The target is a DUF7793 domain-containing protein from Flavobacteriaceae, possibly just one domain of it: MCRYFENDYSSYRLEGGILHVTYHNRIYIDLDAAIRIVDDRIALHEGRALPVLCDVRSVAGINKPARHYLAIEGSTLIRAVAFLVEPAVSEAMSQFYIRTSYPPIPTRSFKKKEEALKFLRPFVEGKDGLK

The starting design is a 71-residue minibinder: SIEKRVKDALDFLRELFQSIPGEPRKTRKKLYYLAGEWVEDFLEDYPNLDPKVVERLERIRDKAYKKAAEQ

The site on the target is mostly helical. It has a largely nonpolar patch formed by Val89, Ala92, Met93 and Phe96, along with Gln95, Arg99 and Thr100, and a basic stretch made up of Lys64, Arg67 and His68. Loops contribute Ala60, Ala88 and Tyr102. The binder meets this surface with its first two helices and the loop between them. Each variant is built on the running best and compared with it. All structures and changes in binding here come from prediction, not measurement.

What does Arg5Met do in the binder's first helix?

It comes out behind in the prediction, so the starting design remains the running best. Arginine and methionine both rest against the target's Tyr102. The contact survives, so the loss may lie in the positive charge, which can interact favorably with an aromatic ring and is comfortable in water.

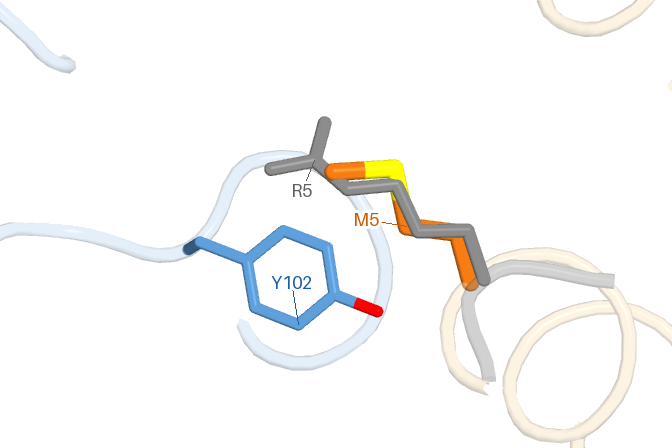
Arg5Met beside the target's Tyr102, with the old side chain in gray, the new one in orange and the target in blue. Here and below, any dashes link polar atoms that lie close in one sampled model; only those that persist from model to model count as bonds in the text.

How does Phe12Leu fare, farther along the same helix?

This variant falls far behind in the prediction and is dropped. Leucine lies against the target's Gln95, Phe96 and Arg99, just as phenylalanine does. It is smaller and lacks a flat aromatic face, so it probably covers the same surface less fully.

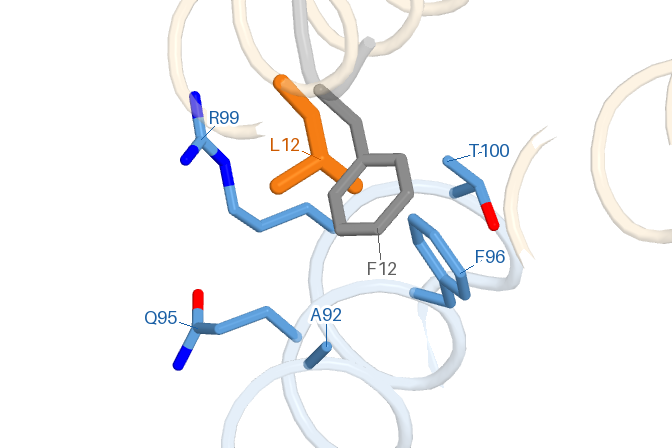
Phe12Leu with the target's Ala92, Gln95, Phe96, Arg99 and Thr100.

What happens when Glu37Lys reverses a charge on the second helix?

The variant comes out ahead in the prediction and becomes the running best. Neither glutamate nor lysine holds a lasting contact with the target, so direct contacts do not explain the gain. One possibility is that lysine eases repulsion within the binder, whose acidic Asp41 lies one helical turn away.

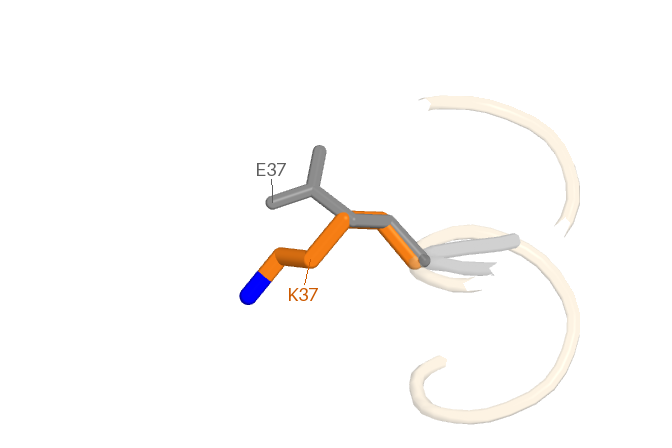
Glu37Lys, with no target residue near enough to be drawn.

With Lys37 in place, what comes of Phe42Trp in the second helix?

The prediction puts it about level with the running best, and Phe42 stays. Phenylalanine has no consistent partner on the target, whereas the larger tryptophan reaches the target's Thr100. Meanwhile, the binder's Asp45 stops packing against the target's Lys64, so the gain and the loss may cancel.

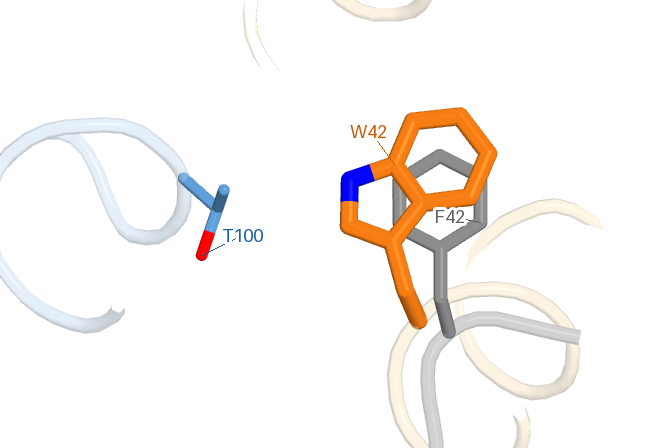
Phe42Trp next to the target's Thr100.

What if Phe12Tyr adds a hydroxyl to the ring in the first helix?

It lands far behind in the prediction and is not kept. Tyrosine retains the contacts with the target's Gln95, Phe96 and Arg99, and even adds a hydrogen bond to the backbone of Ala92. That bond may not repay the cost of taking a hydroxyl out of water and fitting it into a tight space. Together with the leucine result, this suggests a spot suited to a plain aromatic ring.

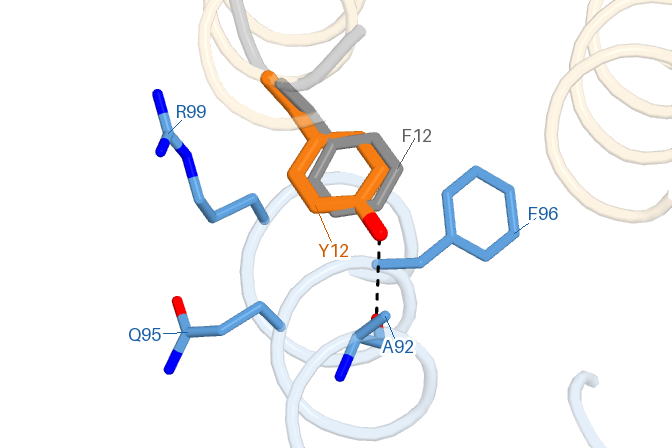
Phe12Tyr among the target's Ala92, Gln95, Phe96 and Arg99.

How does the second helix take Trp38Phe?

The prediction places this variant far behind, so Trp38 remains. Tryptophan covers the target's Ala92, Met93 and Phe96, while phenylalanine sits against Phe96 and Thr100. The binder's Leu34 picks up the contact with Met93, but its Lys30 loses a hydrogen bond to the target's Ala60 backbone, and its Asp41 no longer presses on the target's Lys64. The smaller ring seems to change how the whole helix is seated.

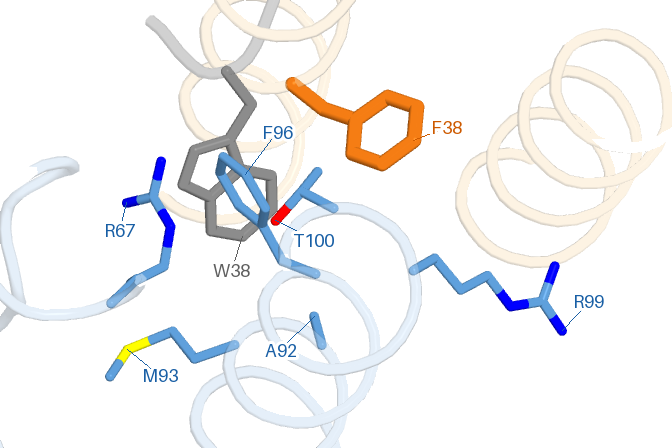
Trp38Phe with the target's Arg67, Ala92, Met93, Phe96, Arg99 and Thr100.

What is the effect of Lys30Arg, early in the second helix?

It comes out roughly even in the prediction, and lysine is retained. Both side chains form a hydrogen bond to the backbone of the target's Ala60 and lie along Val89. Each has a long stem with a hydrogen-bond donor at the tip, which is apparently enough for either to do the job.

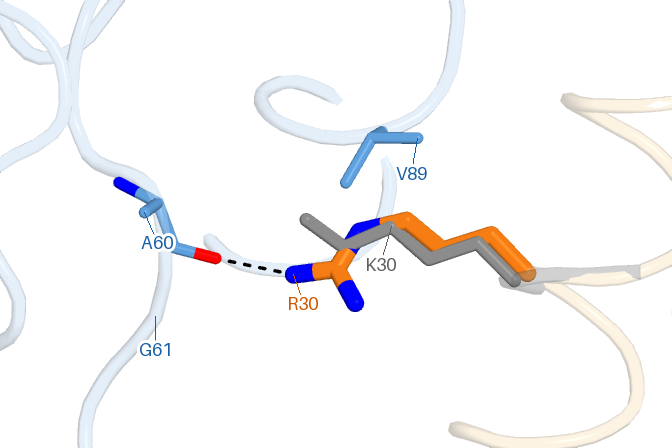
Lys30Arg near the target's Ala60, Gly61 and Val89.

What about Glu23Ser, in the loop between the helices?

Predicted binding is essentially unchanged, so the running best stands. Glutamate leans on the target's Ala88, while the shorter serine only grazes it. Giving up the charge and most of this contact has little effect, suggesting that neither contributes much.

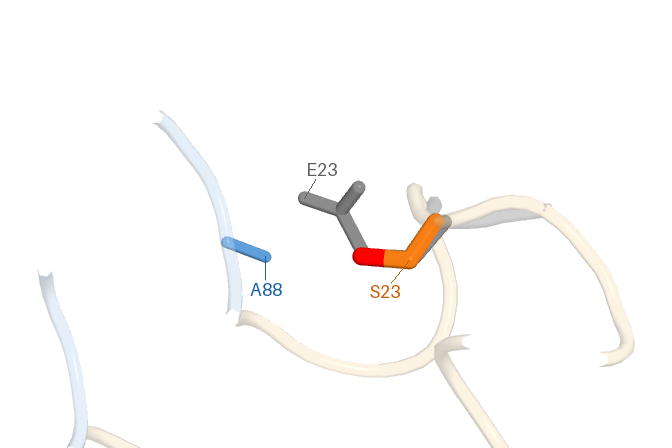
Glu23Ser beside the target's Ala88.

And Glu23Asp at the same position?

This too finishes level in the prediction and is not adopted. Aspartate keeps the negative charge but, being one carbon shorter than glutamate, hardly reaches the target's Ala88. As with serine, close contact here appears to be dispensable.

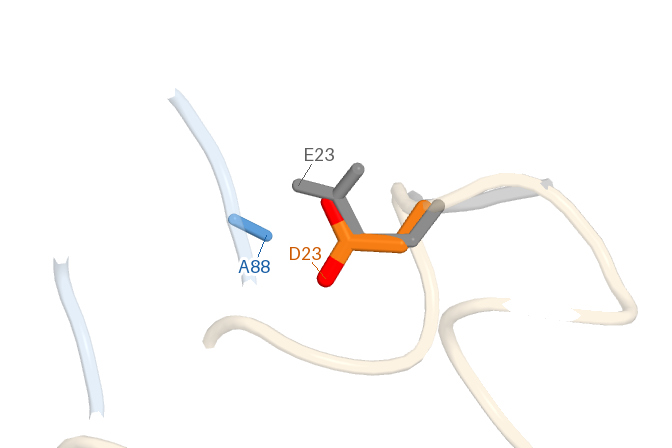
Glu23Asp beside the target's Ala88.

How does the same shortening play out as Glu44Asp in the second helix?

The variant is neither ahead nor behind in the prediction, and Glu44 stays. Either acid forms a salt bridge with the target's Lys64. That lysine is long and flexible, so it can probably adjust to meet the carboxylate at either distance.

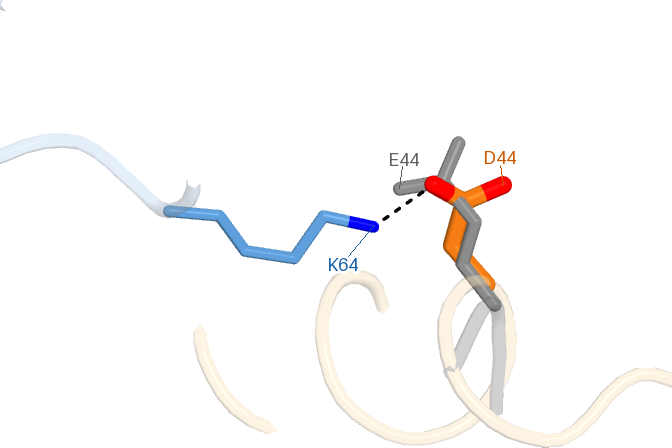
Glu44Asp with the target's Lys64.

What follows from Leu31Phe, also in the second helix?

It comes out far behind in the prediction and is set aside. Leucine fits against the target's Val89, but with phenylalanine the binder has no reliably modelled position on the target, so there are no new contacts to interpret. A rigid ring may simply be too bulky for the space leucine occupies.

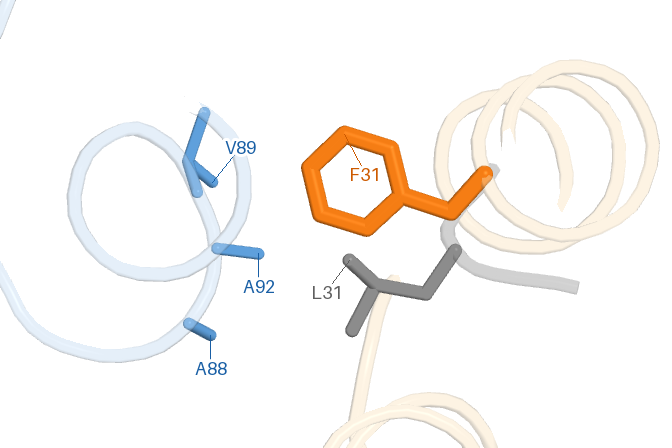
Leu31Phe with the target's Ala88, Val89 and Ala92.

Where does Leu16Val, in the first helix, leave the design?

It leaves it far behind in the prediction, so Leu16 is kept. Leucine makes only glancing contact with the target's Ala92, and valine makes none that persists. The binder's Asp45 also loses its packing against the target's Lys64. These changes seem small for such a drop, and the shorter, beta-branched valine may also weaken the helix or its support of neighboring side chains.

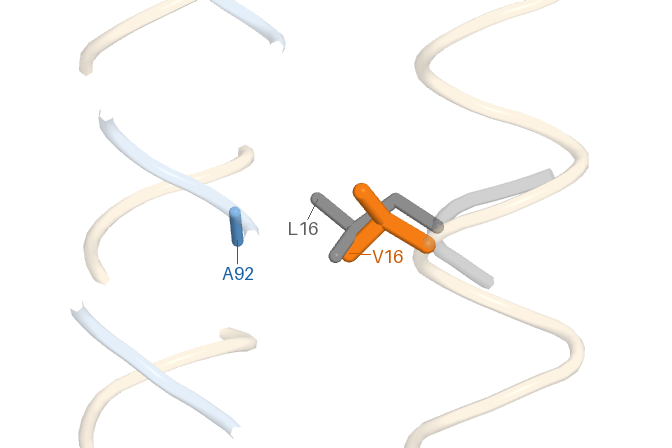
Leu16Val near the target's Ala92.

What does Lys4Leu do near the start of the first helix?

The variant trails far behind in the prediction and is discarded. Lysine and leucine each just brush the target's Tyr102, and the packing of the binder's Asp45 on the target's Lys64 is again lost. The local contacts offer no clear explanation for so large a change.

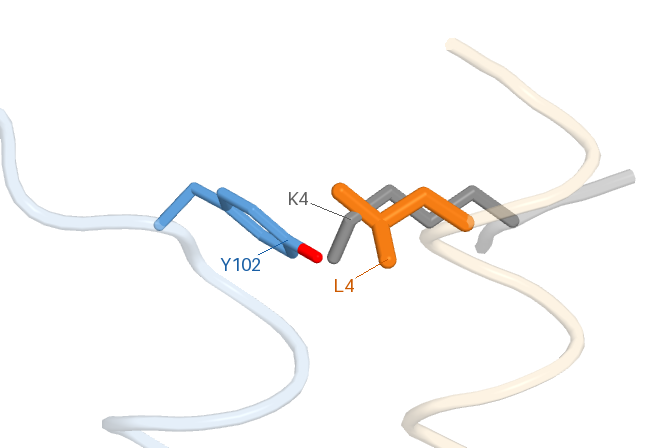
Lys4Leu next to the target's Tyr102.

How does Asp45Leu fare, late in the second helix?

In the prediction it ends up far behind, and Asp45 remains. In the running best, this aspartate nestles against the target's Lys64, forms a salt bridge with it and hydrogen-bonds to His68. Leucine can form neither polar interaction and only skims the target's Lys64 and Thr100. Leaving the basic stretch without this partner is the likely cost.

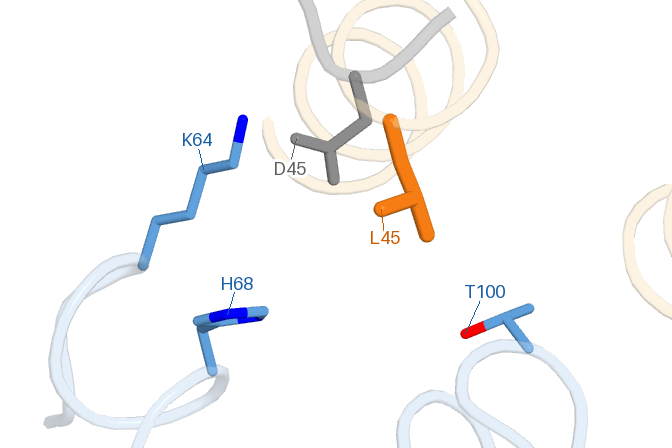
Asp45Leu with the target's Lys64, His68 and Thr100.

What happens when Ala9Leu enlarges a side chain in the first helix?

It moves ahead in the prediction, and Leu9 joins Lys37 in the new running best. Alanine lightly touches the target's Thr100, while leucine lightly touches both Thr100 and Phe96. The extra nonpolar bulk may fill space at the edge of the hydrophobic patch or firm up the binder's own packing, though such faint contacts leave the cause uncertain.

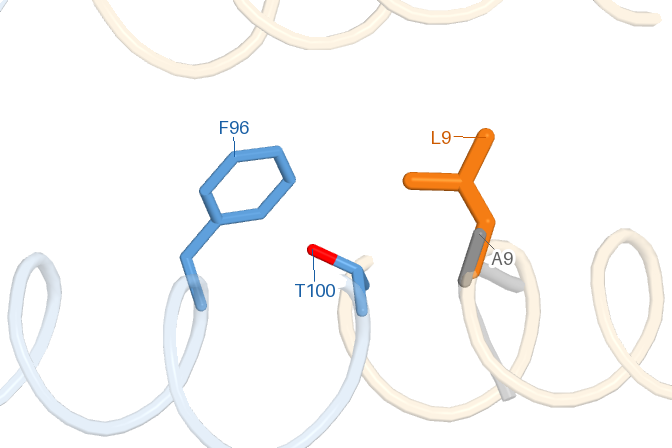
Ala9Leu near the target's Phe96 and Thr100.

On this background, what does Glu23Met do in the loop?

The prediction is about a tie, so Glu23 stays. Methionine rests on the target's Ala88 as glutamate does, but without the charge. Small polar, acidic and nonpolar replacements all behave alike here, which points to a tolerant position.

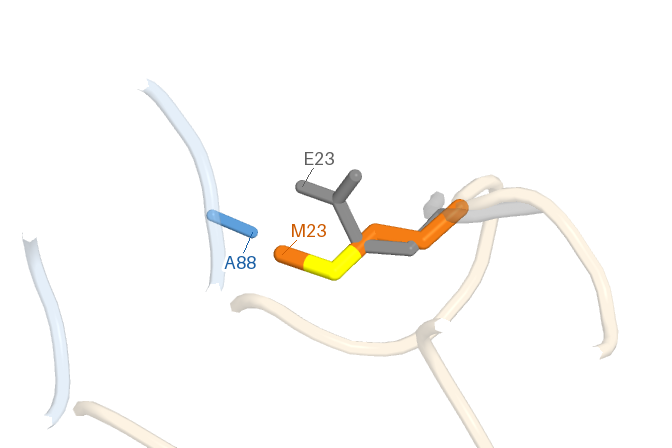
Glu23Met beside the target's Ala88.

How does Lys4Ala compare, back in the first helix?

It comes out about level in the prediction and is not carried forward. Alanine, like lysine, has only marginal contact with the target's Tyr102. The lysine's charge therefore looks unnecessary, and the earlier drop may reflect something particular to leucine. The comparison is imperfect, because this variant also carries Leu9.

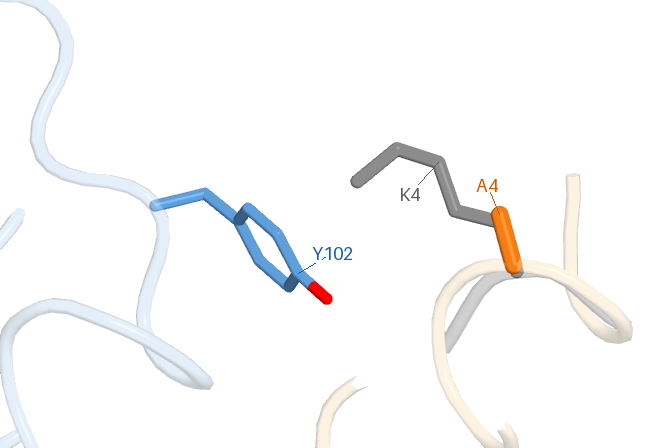
Lys4Ala next to the target's Tyr102.

What is the result of Asp41Ser in the second helix?

This variant drops far behind in the prediction, so Asp41 is retained. Aspartate lies against the target's Lys64 and forms a salt bridge with Arg67, whereas serine offers only a hydrogen bond to Arg67. A small neutral hydroxyl is probably a poor substitute for a carboxylate beside two positive charges.

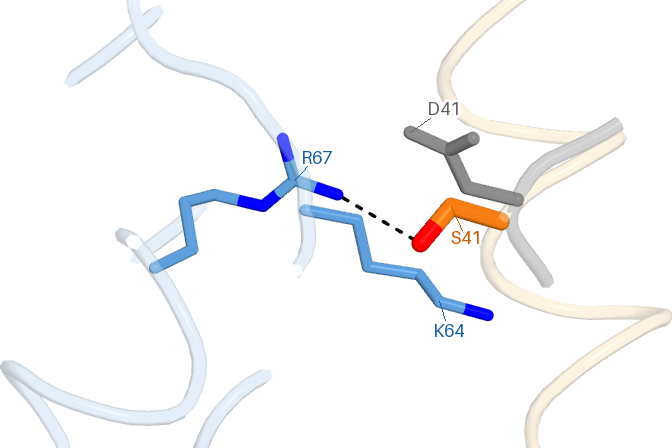
Asp41Ser with the target's Lys64 and Arg67.

Which design is the best overall?

It is the one carrying Ala9Leu + Glu37Lys, which comes out far ahead of the starting design in the prediction and has a confidently modelled interface. Its sequence is: SIEKRVKDLLDFLRELFQSIPGEPRKTRKKLYYLAGKWVEDFLEDYPNLDPKVVERLERIRDKAYKKAAEQ

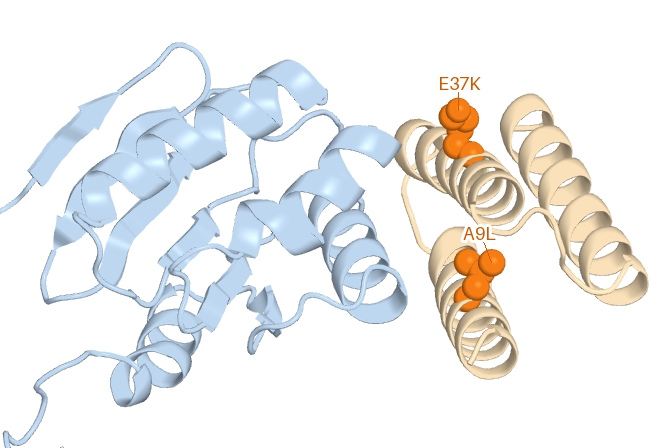
The final complex, with the target in pale blue, the binder in pale orange and the side chains from Ala9Leu + Glu37Lys as orange spheres.

What does this target want from a binder?

The predictions favor a closely fitted nonpolar center: the binder's Phe12 against the target's Gln95, Phe96 and Arg99, its Trp38 over Ala92, Met93 and Phe96, and its Leu31 on Val89. Around that center, they prefer leucine at binder positions 9 and 16. They also favor acids facing the basic stretch, above all the binder's Asp41 for the target's Arg67 and its Asp45 for Lys64 and His68. Lysine is preferred to glutamate at binder position 37, although it has no stable partner on the target.

Other binder positions allow more freedom. Position 44 accepts either acid, position 30 takes lysine or arginine, and position 23 tolerates every replacement tried. The predictions argue against shrinking Phe12, Leu16 or Trp38, adding a hydroxyl to Phe12, putting phenylalanine at position 31, or exchanging Asp41 or Asp45 for a neutral side chain. Near the target's Tyr102, they favor arginine over methionine at binder position 5, and lysine or alanine over leucine at position 4.